The target is a MIP18 family-like domain-containing protein from Sphingobacteriaceae.

Target sequence: MASFDITDPNSFLKEQMMETLRLVMDPELHINIIDLGLVYGIEIEAPKKRVKVEMTLSSSYCPMGESIVSAVKNCIEGHYEGYEATVDLVWEPVWSYDSITDEGKRLLGL

Starting minibinder sequence: SNPLYEAVEEFLEKNNLDIPKEVLLRFLAEASPEERDDVLVAFLANEAQVDPKYAKEILEILKKEADPKSERAKKAIRIVEEVIKEN

Here is the predicted structure of the unmutated complex.
């Protein structure tokens, strides 16, 4: 989608961070969290070099949630020097199979 | 053949910037032909801000290859010059 906004200086950075998060794997499904549709958004406060990753889990009862949250924070902070990342776990909208990307479906054999 | 695009592509390959390159290509695939140069100069300004060690090299690309009459190119140059000044 060519919906970038030149007045939003973070357009490329948001997409770069989304792409970088493909390195974070769901430990049970062995599929990255982006293609599973777990990341709902990224909010950047560029002057302060702070970023909030809004995401969910496939189940509110996921025992690996803390590990995934830590992996997201470390992934962003390790690839984007000087940025402080926080993860905001949200449960709305409820995650569903419709959130899985076409590539995620391919990787799952769907 | 777009000289600005070729300079940007060479910069990305030379520095092994795979993720920025994949994001750029996705934006370019969805951009109209009239938007391509604007996307490229905005991308370069973003890269200089994300990683200031590239700012001088990026400034050279903008000054050499971007349209000097483009308001978006002029803005990108100002952003990159400020990055250089602050670093």
């Amino acid at each position: 989608m060519a919906s970038f906004d030149i007045t939003d200086p973070n357009s490329f950075l948001k997409e770069q961070m989304m792409e970088t998060l493909r390195l974070v794997m769901d430990p049970e499904l062995h599929i990255n969290i982006i293609d599973l549709g777990l990341v709902y958004g990224i909010e950047i406060e560029a002057p302060k070099k702070r970023v909030k990753v809004e995401m969910t889990l496939s189940s509110s009862y996921c025992p690996m949630g803390e590990s995934i949250v830590s992996a997201v924070k470390n992934c962003i902070e390790g690839h984007y020097e000087g940025y402080e990342a926080t993860v905001d776990l949200v449960w709305e909208p409820v995650w569903s199979y419709d959130s899985i990307t076409d590539e995620g479906k391919r990787l799952l054999g769907l | 053949s777009n000289p600005l695009y070729e300079a940007v592509e060479e910069f990305l390959e030379k520095n092994n910037l795979d993720i920025p390159k994949e994001v750029l290509l996705r934006f370019l695939a969805e951009a109209s032909p009239e938007e391509r140069d604007d996307v490229l100069v905005a991308f370069l300004a973003n890269e200089a801000q994300v990683d200031p060690k590239y700012a001088k090299e990026i400034l050279e690309i903008l000054k050499k290859e971007a349209d000097p009459k483009s308001e978006r190119a002029k803005k990108a140059i100002r952003i990159v010059e400020e990055v250089i000044k602050e670093n």

All structures and outcomes here are computed predictions, not measurements.

What happens with Ile19→Asn, at a position on binder helix 2 that rests against the target's Glu19 and Thr20?

Result: Predicted affinity falls sharply from the starting design, and the mutant cannot be placed reliably on the target. A polar amide is probably a poor substitute for isoleucine's nonpolar surface.

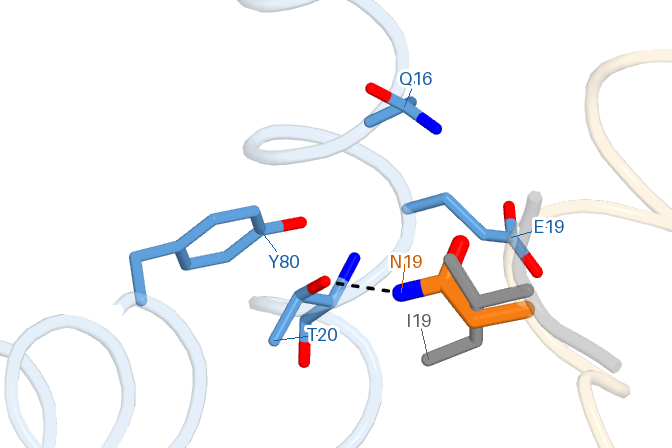
Ile19→Asn near target Gln16, Glu19, Thr20 and Tyr80, with the old side chain gray, the new one orange and target residues blue. These views use one predicted model apiece and draw its polar contacts as dashes; a bond that most other predictions lack is treated as absent in the text.

Val50, on binder helix 3, touches the target's Tyr80. What does Val50→Pro do?

Result: It is predicted to weaken binding. Pro50 meets target Leu13 instead, and binder Asn46 loses its hydrogen bond to target Gln16. Proline, lacking a backbone NH, may distort the helix.

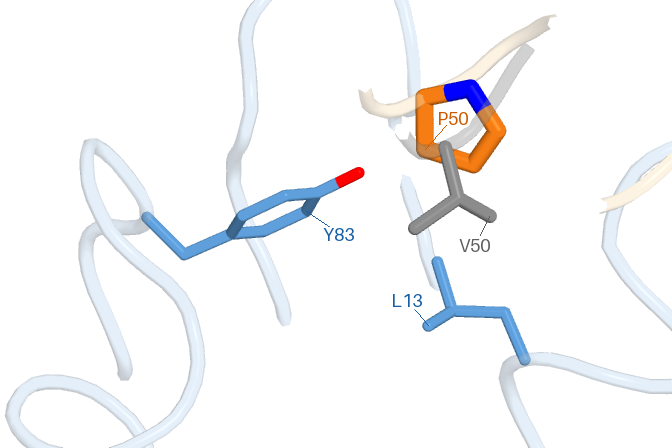
Val50→Pro with target Leu13 and Tyr83, the old binder overlaid on the new pose.

What about Val50→Met, at that same contact with target Tyr80?

Result: By the model, this mutant is much less likely to bind, and no reliable complex emerges. The longer side chain may not fit where compact valine does.

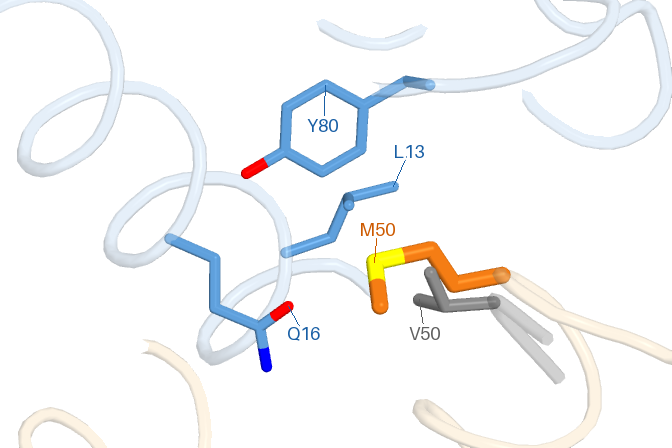
Val50→Met with target Leu13, Gln16 and Tyr80.

How does Glu47→Trp fare, replacing a helix 3 residue that hydrogen-bonds to target Gln16?

Result: It is inferior to the start by the score. Trp47 lies against Gln16, but neither it nor binder Asn46 hydrogen-bonds there, suggesting that bulk does not make up for polar pairing.

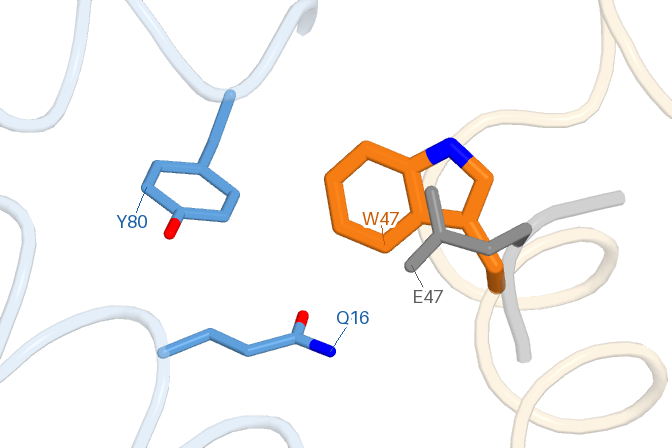
Glu47→Trp with target Gln16 and Tyr80.

On binder helix 2, Glu22 sits near the like-charged target Glu19, while Phe27 contacts target Phe4, Ser11, Phe12 and Glu15. What follows from Glu22→Arg with Phe27→Arg?

Result: The pair is predicted to strengthen binding, making this the best design so far. Binder Arg22 lies against target Glu19, while Arg27 forms a salt bridge with target Glu15, touches Phe4 and hydrogen-bonds to the backbone of Ala2 and Ser3. Positive charge plausibly suits this acidic patch, though neither mutation can be credited alone.

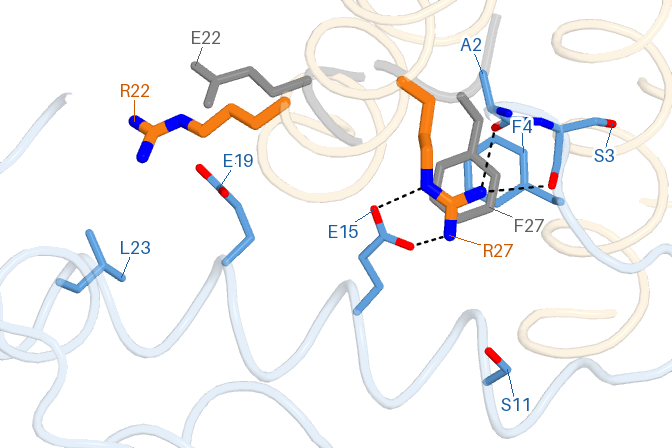
Glu22→Arg and Phe27→Arg with target Ala2, Ser3, Phe4, Ser11, Glu15, Glu19 and Leu23.

Asn46, on binder helix 3, now hydrogen-bonds to the backbone of target Asp5 and Ile6 and touches Phe12; Lys75, on helix 5, touches target Ile6. What if Asn46→Leu and Lys75→Glu come together?

Result: Predicted affinity drops far below that of the best design so far. The binder shifts, Leu46 meets target Phe12 and Leu13, and Glu75 makes no lasting contact. Both mutations remove holds on the target's N-terminal loop, so either could contribute.

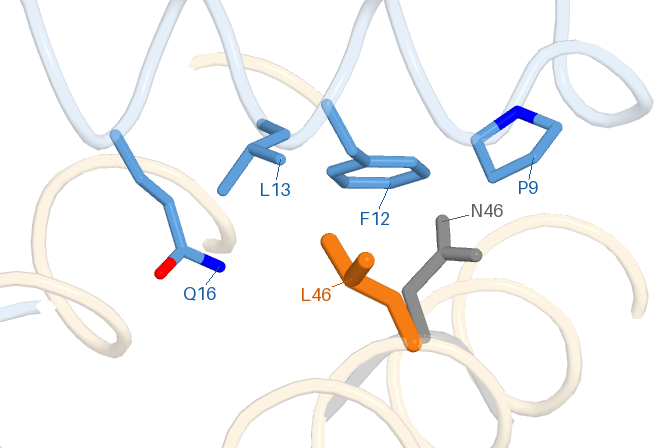
Asn46→Leu with target Pro9, Phe12, Leu13 and Gln16, the old binder overlaid on the new pose.

Binder Ile19 contacts target Gln16 and Glu19, and Ala42, on helix 3, contacts target Phe4. What is the effect of Ile19→Met with Ala42→Tyr?

Result: The pair is predicted to be strongly deleterious, leaving the binder's placement uncertain. Either new side chain might fit poorly, but there are no dependable contacts to say which.

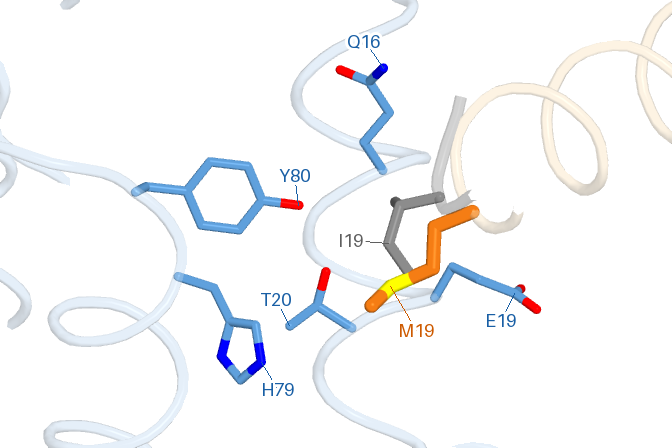
Ile19→Met with target Gln16, Glu19, Thr20, His79 and Tyr80.

Arg26, on binder helix 2, forms a salt bridge with target Glu19 but lies near the target's own Arg22. How does Arg26→Asp turn out?

Result: Predicted affinity decreases. Asp26 has no consistent partner, and the binder moves, losing contacts with target Phe4 and Ile6. The salt bridge apparently outweighs the repulsion between the arginines.

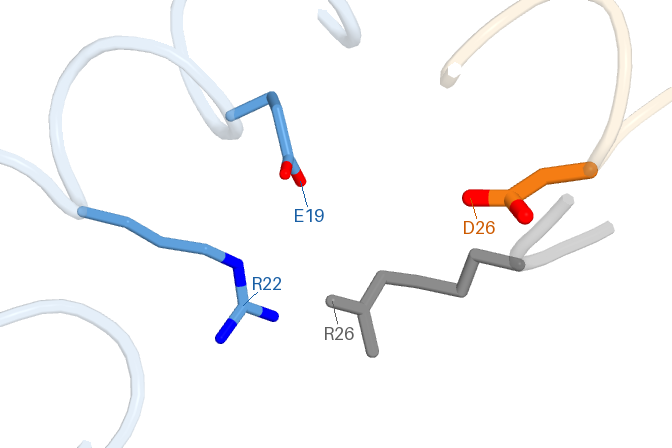
Arg26→Asp with target Glu19 and Arg22.

What does Asn46→Leu do alone, replacing the amide that bonds to the backbone of target Asp5 and Ile6?

Result: It is predicted to weaken binding, though less than when paired with Lys75→Glu. Leu46 contacts target Phe12 and Leu13, the binder shifts, and its Val39 and Ala42 leave target Phe4. In this design, the hydrogen bonds may be needed to hold the loop in place.

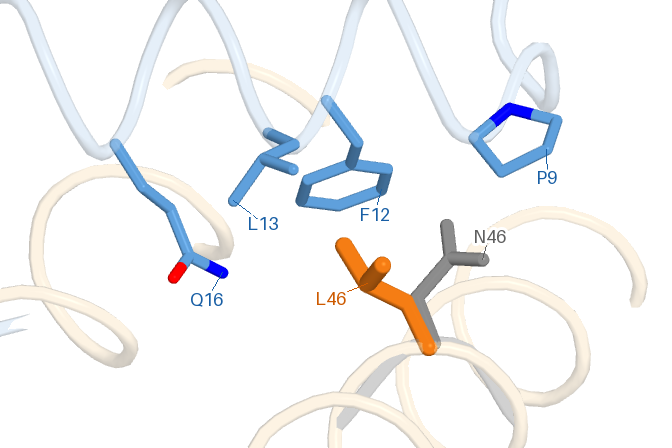
Asn46→Leu with target Pro9, Phe12, Leu13 and Gln16, the old binder superposed on the new pose.

How does Ala42→Glu fare, where the binder's methyl group touches target Phe4?

Result: It is predicted to be beneficial and joins the two new arginines in the best design so far. Glu42 reaches target Ser3, Phe4 and Ile6 and hydrogen-bonds to the Phe4 backbone, probably giving the loop another anchor.

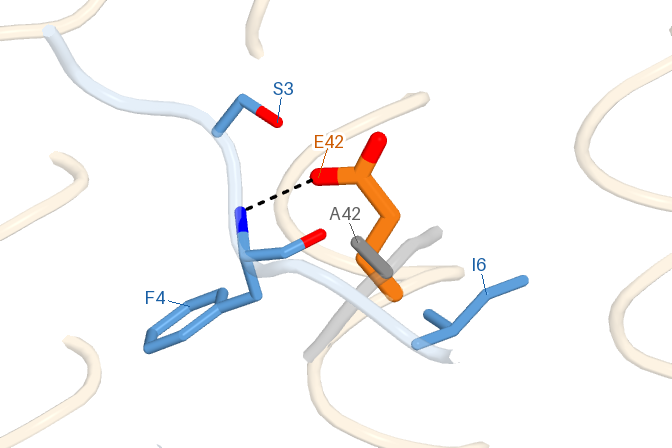
Ala42→Glu with target Ser3, Phe4 and Ile6.

Binder Asn46 now bonds to the backbone of target Asp5 and touches Phe12. What comes of Asn46→Gln?

Result: Predicted affinity decreases greatly. Gln46 keeps the Phe12 contact but loses the hydrogen bond, and binder Arg27 lets go of target Ala2. The extra methylene probably puts the amide out of position.

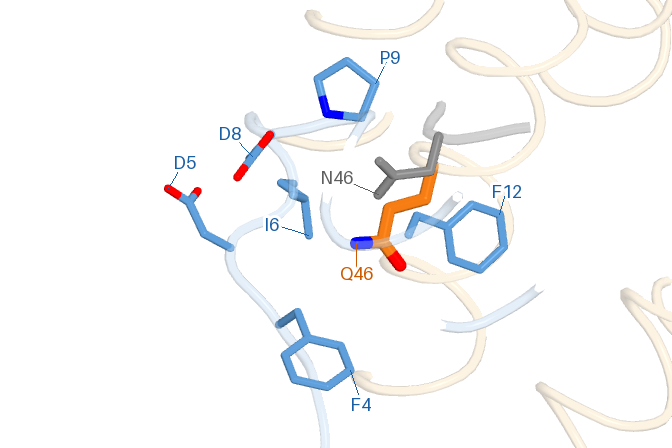
Asn46→Gln with target Phe4, Asp5, Ile6, Asp8, Pro9 and Phe12.

What happens with Ile79→Phe, where binder helix 5 meets target Ile6?

Result: The mutant is far inferior by the score. The binder repositions, Phe79 has no stable target contact, and Arg27 loses its bond to target Ala2. The ring may be too bulky for the space beside Ile6.

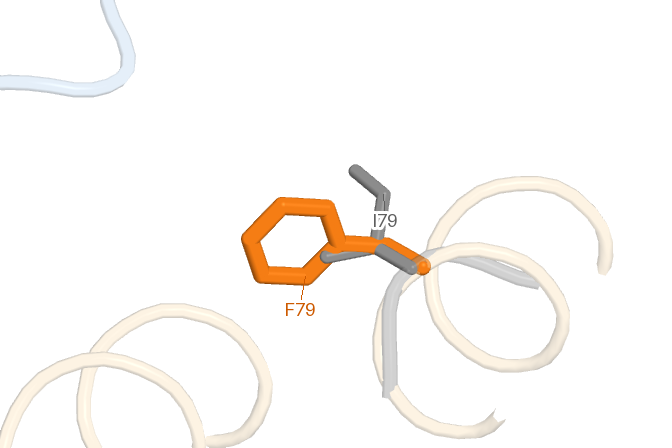
Ile79→Phe, the old binder overlaid on the new pose, with no target residue near enough to draw.

Leu24, on binder helix 2, only grazes target Phe4, while Phe43, on helix 3, sits against both Phe4 and Phe12. What do Leu24→Met and Phe43→Val do together?

Result: They are predicted to weaken binding greatly. Met24 just brushes target Phe12, and Val43 keeps Phe12 but loses Phe4. Poorer filling between the target's rings is a plausible cause, although the two mutations are not separated.

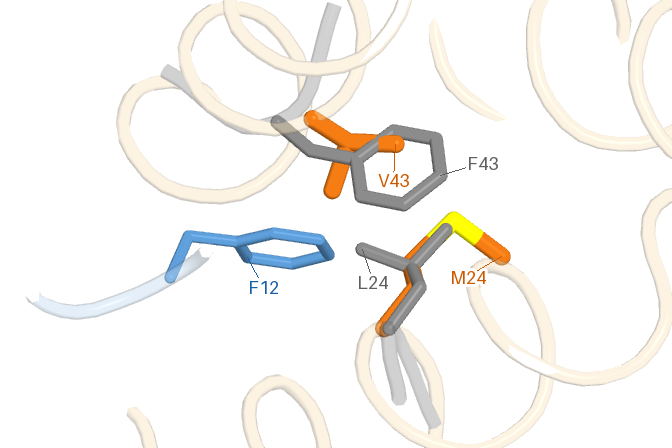
Leu24→Met and Phe43→Val with target Phe12, the old binder overlaid on the new pose.

What about Lys75→Val, where the binder's lysine lies against target Ile6?

Result: The model makes this mutant much less likely to bind. Val75 holds no regular contact with the target, and the binder shifts. Lysine's long hydrocarbon stem probably provides reach that valine lacks.

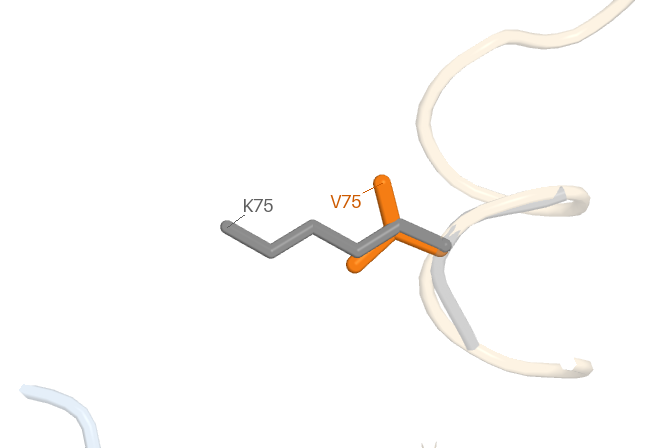
Lys75→Val, the old binder superposed on the new pose, with no target residue near enough to draw.

Binder Arg27 engages target Ala2, Ser3, Phe4 and Glu15. What follows from Arg27→Asn?

Result: Predicted affinity falls steeply. Asn27 touches target Phe4 and Phe12 and hydrogen-bonds to Glu15, but the salt bridge and backbone bonds are gone. A short, neutral side chain seems unable to link the target's loop and helix as arginine does.

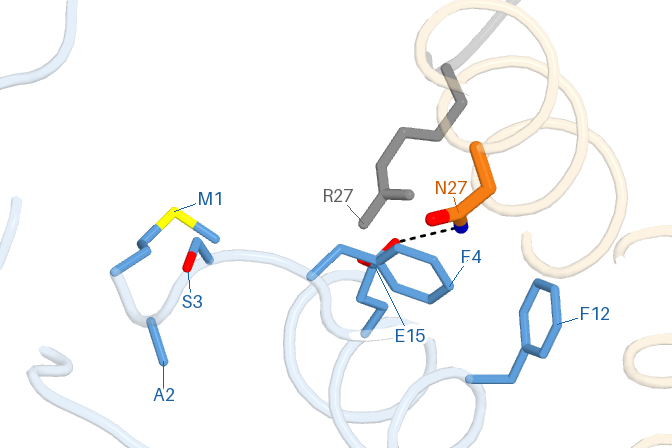
Arg27→Asn with target Met1, Ala2, Ser3, Phe4, Phe12 and Glu15.

How does Phe43→Leu turn out, at the binder's contact with target Phe4 and Phe12?

Result: It is predicted to be deleterious. Leu43 touches both rings, so its contacts alone do not explain the loss, though binder Asn46 gives up its bond to target Asp5. An aromatic side chain may fill the space better.

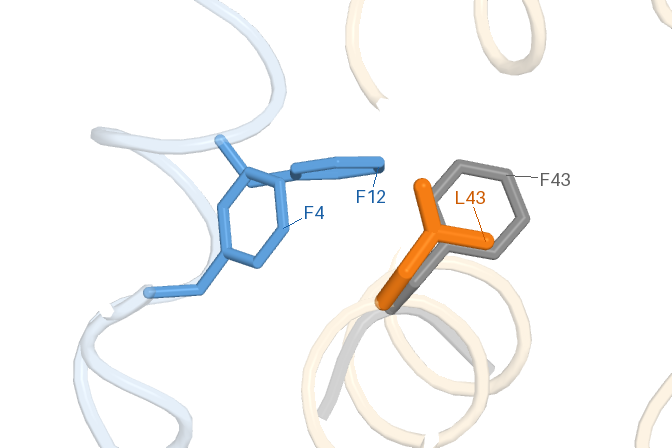
Phe43→Leu with target Phe4 and Phe12.

What does Asn46→Leu do in the binder carrying Glu42, where Asn46 bonds to the target's Asp5 backbone and touches Phe12?

Result: Predicted affinity increases, and the mutation is kept in the best design so far. Leu46 nestles among target Phe4, Asp5, Ile6, Pro9 and Phe12. Only Glu42 distinguishes this mutant from the earlier one with Asn46→Leu alone. Its backbone hydrogen bond may secure the loop, letting leucine trade a polar bond for broader packing.

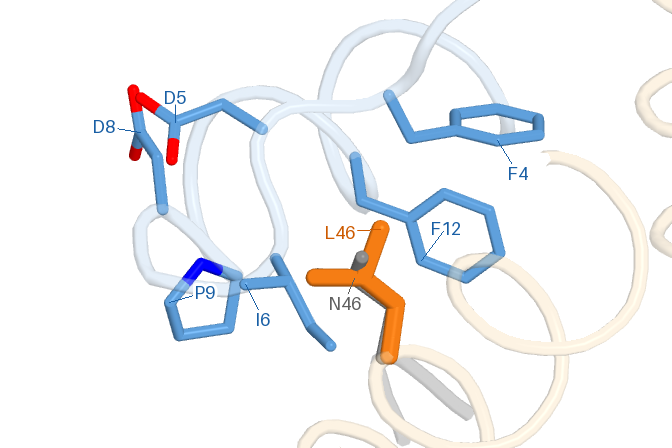
Asn46→Leu with target Phe4, Asp5, Ile6, Asp8, Pro9 and Phe12.

Binder Glu42 hydrogen-bonds to target Ser3 and the Phe4 backbone, and touches Phe4 and Ile6. What is the effect of Glu42→Asp?

Result: It is predicted to be neutral, and Glu42 stays. The shorter Asp42 retains only the packing against Phe4. The contacts do not explain why this costs so little, which cautions against crediting glutamate's hydrogen bonds alone.

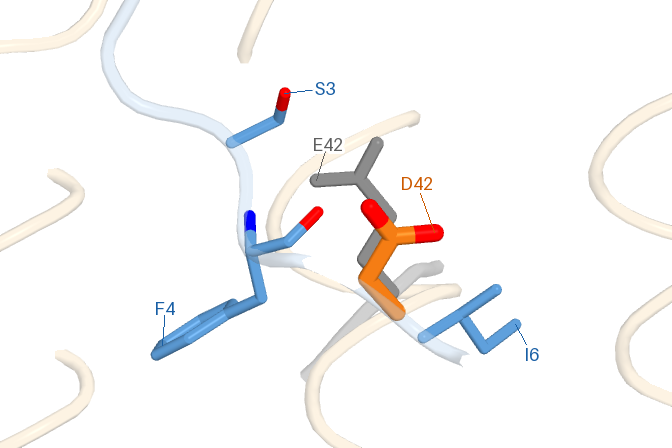
Glu42→Asp with target Ser3, Phe4 and Ile6.

The best design overall carries Glu22→Arg, Phe27→Arg, Ala42→Glu and Asn46→Leu. It is far superior to the start by the score, and its interface is modelled with confidence.

Final sequence: SNPLYEAVEEFLEKNNLDIPKRVLLRRLAEASPEERDDVLVEFLALEAQVDPKYAKEILEILKKEADPKSERAKKAIRIVEEVIKEN

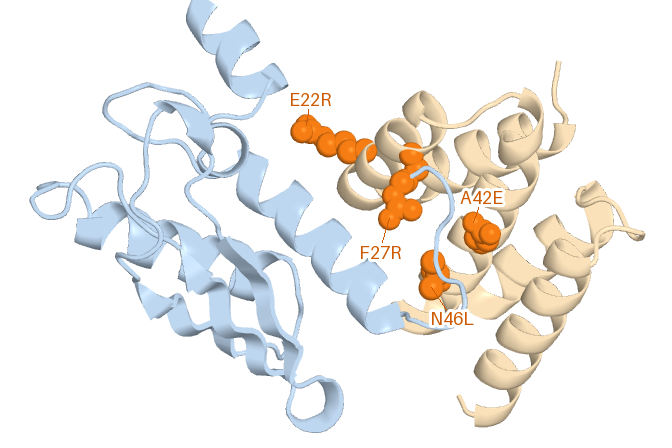
The final complex, with the target pale blue, the binder pale orange and side chains that differ from the start as orange spheres.

What, then, does this target want from a binder?

Along the target helix bearing Glu15 and Glu19, the predictions favor long, positive side chains: arginines at binder positions 22, 26 and 27, although Arg22 is never tested alone. Arg27 also reaches the backbone of the target's N-terminal loop. Nearby, they favor nonpolar Ile19, compact Val50, and Glu47 as a hydrogen-bond partner for target Gln16.

Around target Phe4, Ile6, Pro9 and Phe12, they favor closely fitted packing from the binder's aromatic Phe43, long Lys75 and branched Ile79. Position 42 does about equally well with glutamate or aspartate in the final design. Leucine is preferred at 46 once that acidic residue is present, while asparagine does better alongside Ala42.

The predictions argue against reversing the charge at binder position 26, shortening the side chains at 27, 43 or 75, adding bulk at 47, 50 or 79, and placing asparagine at 19, glutamine at 46 or proline at 50.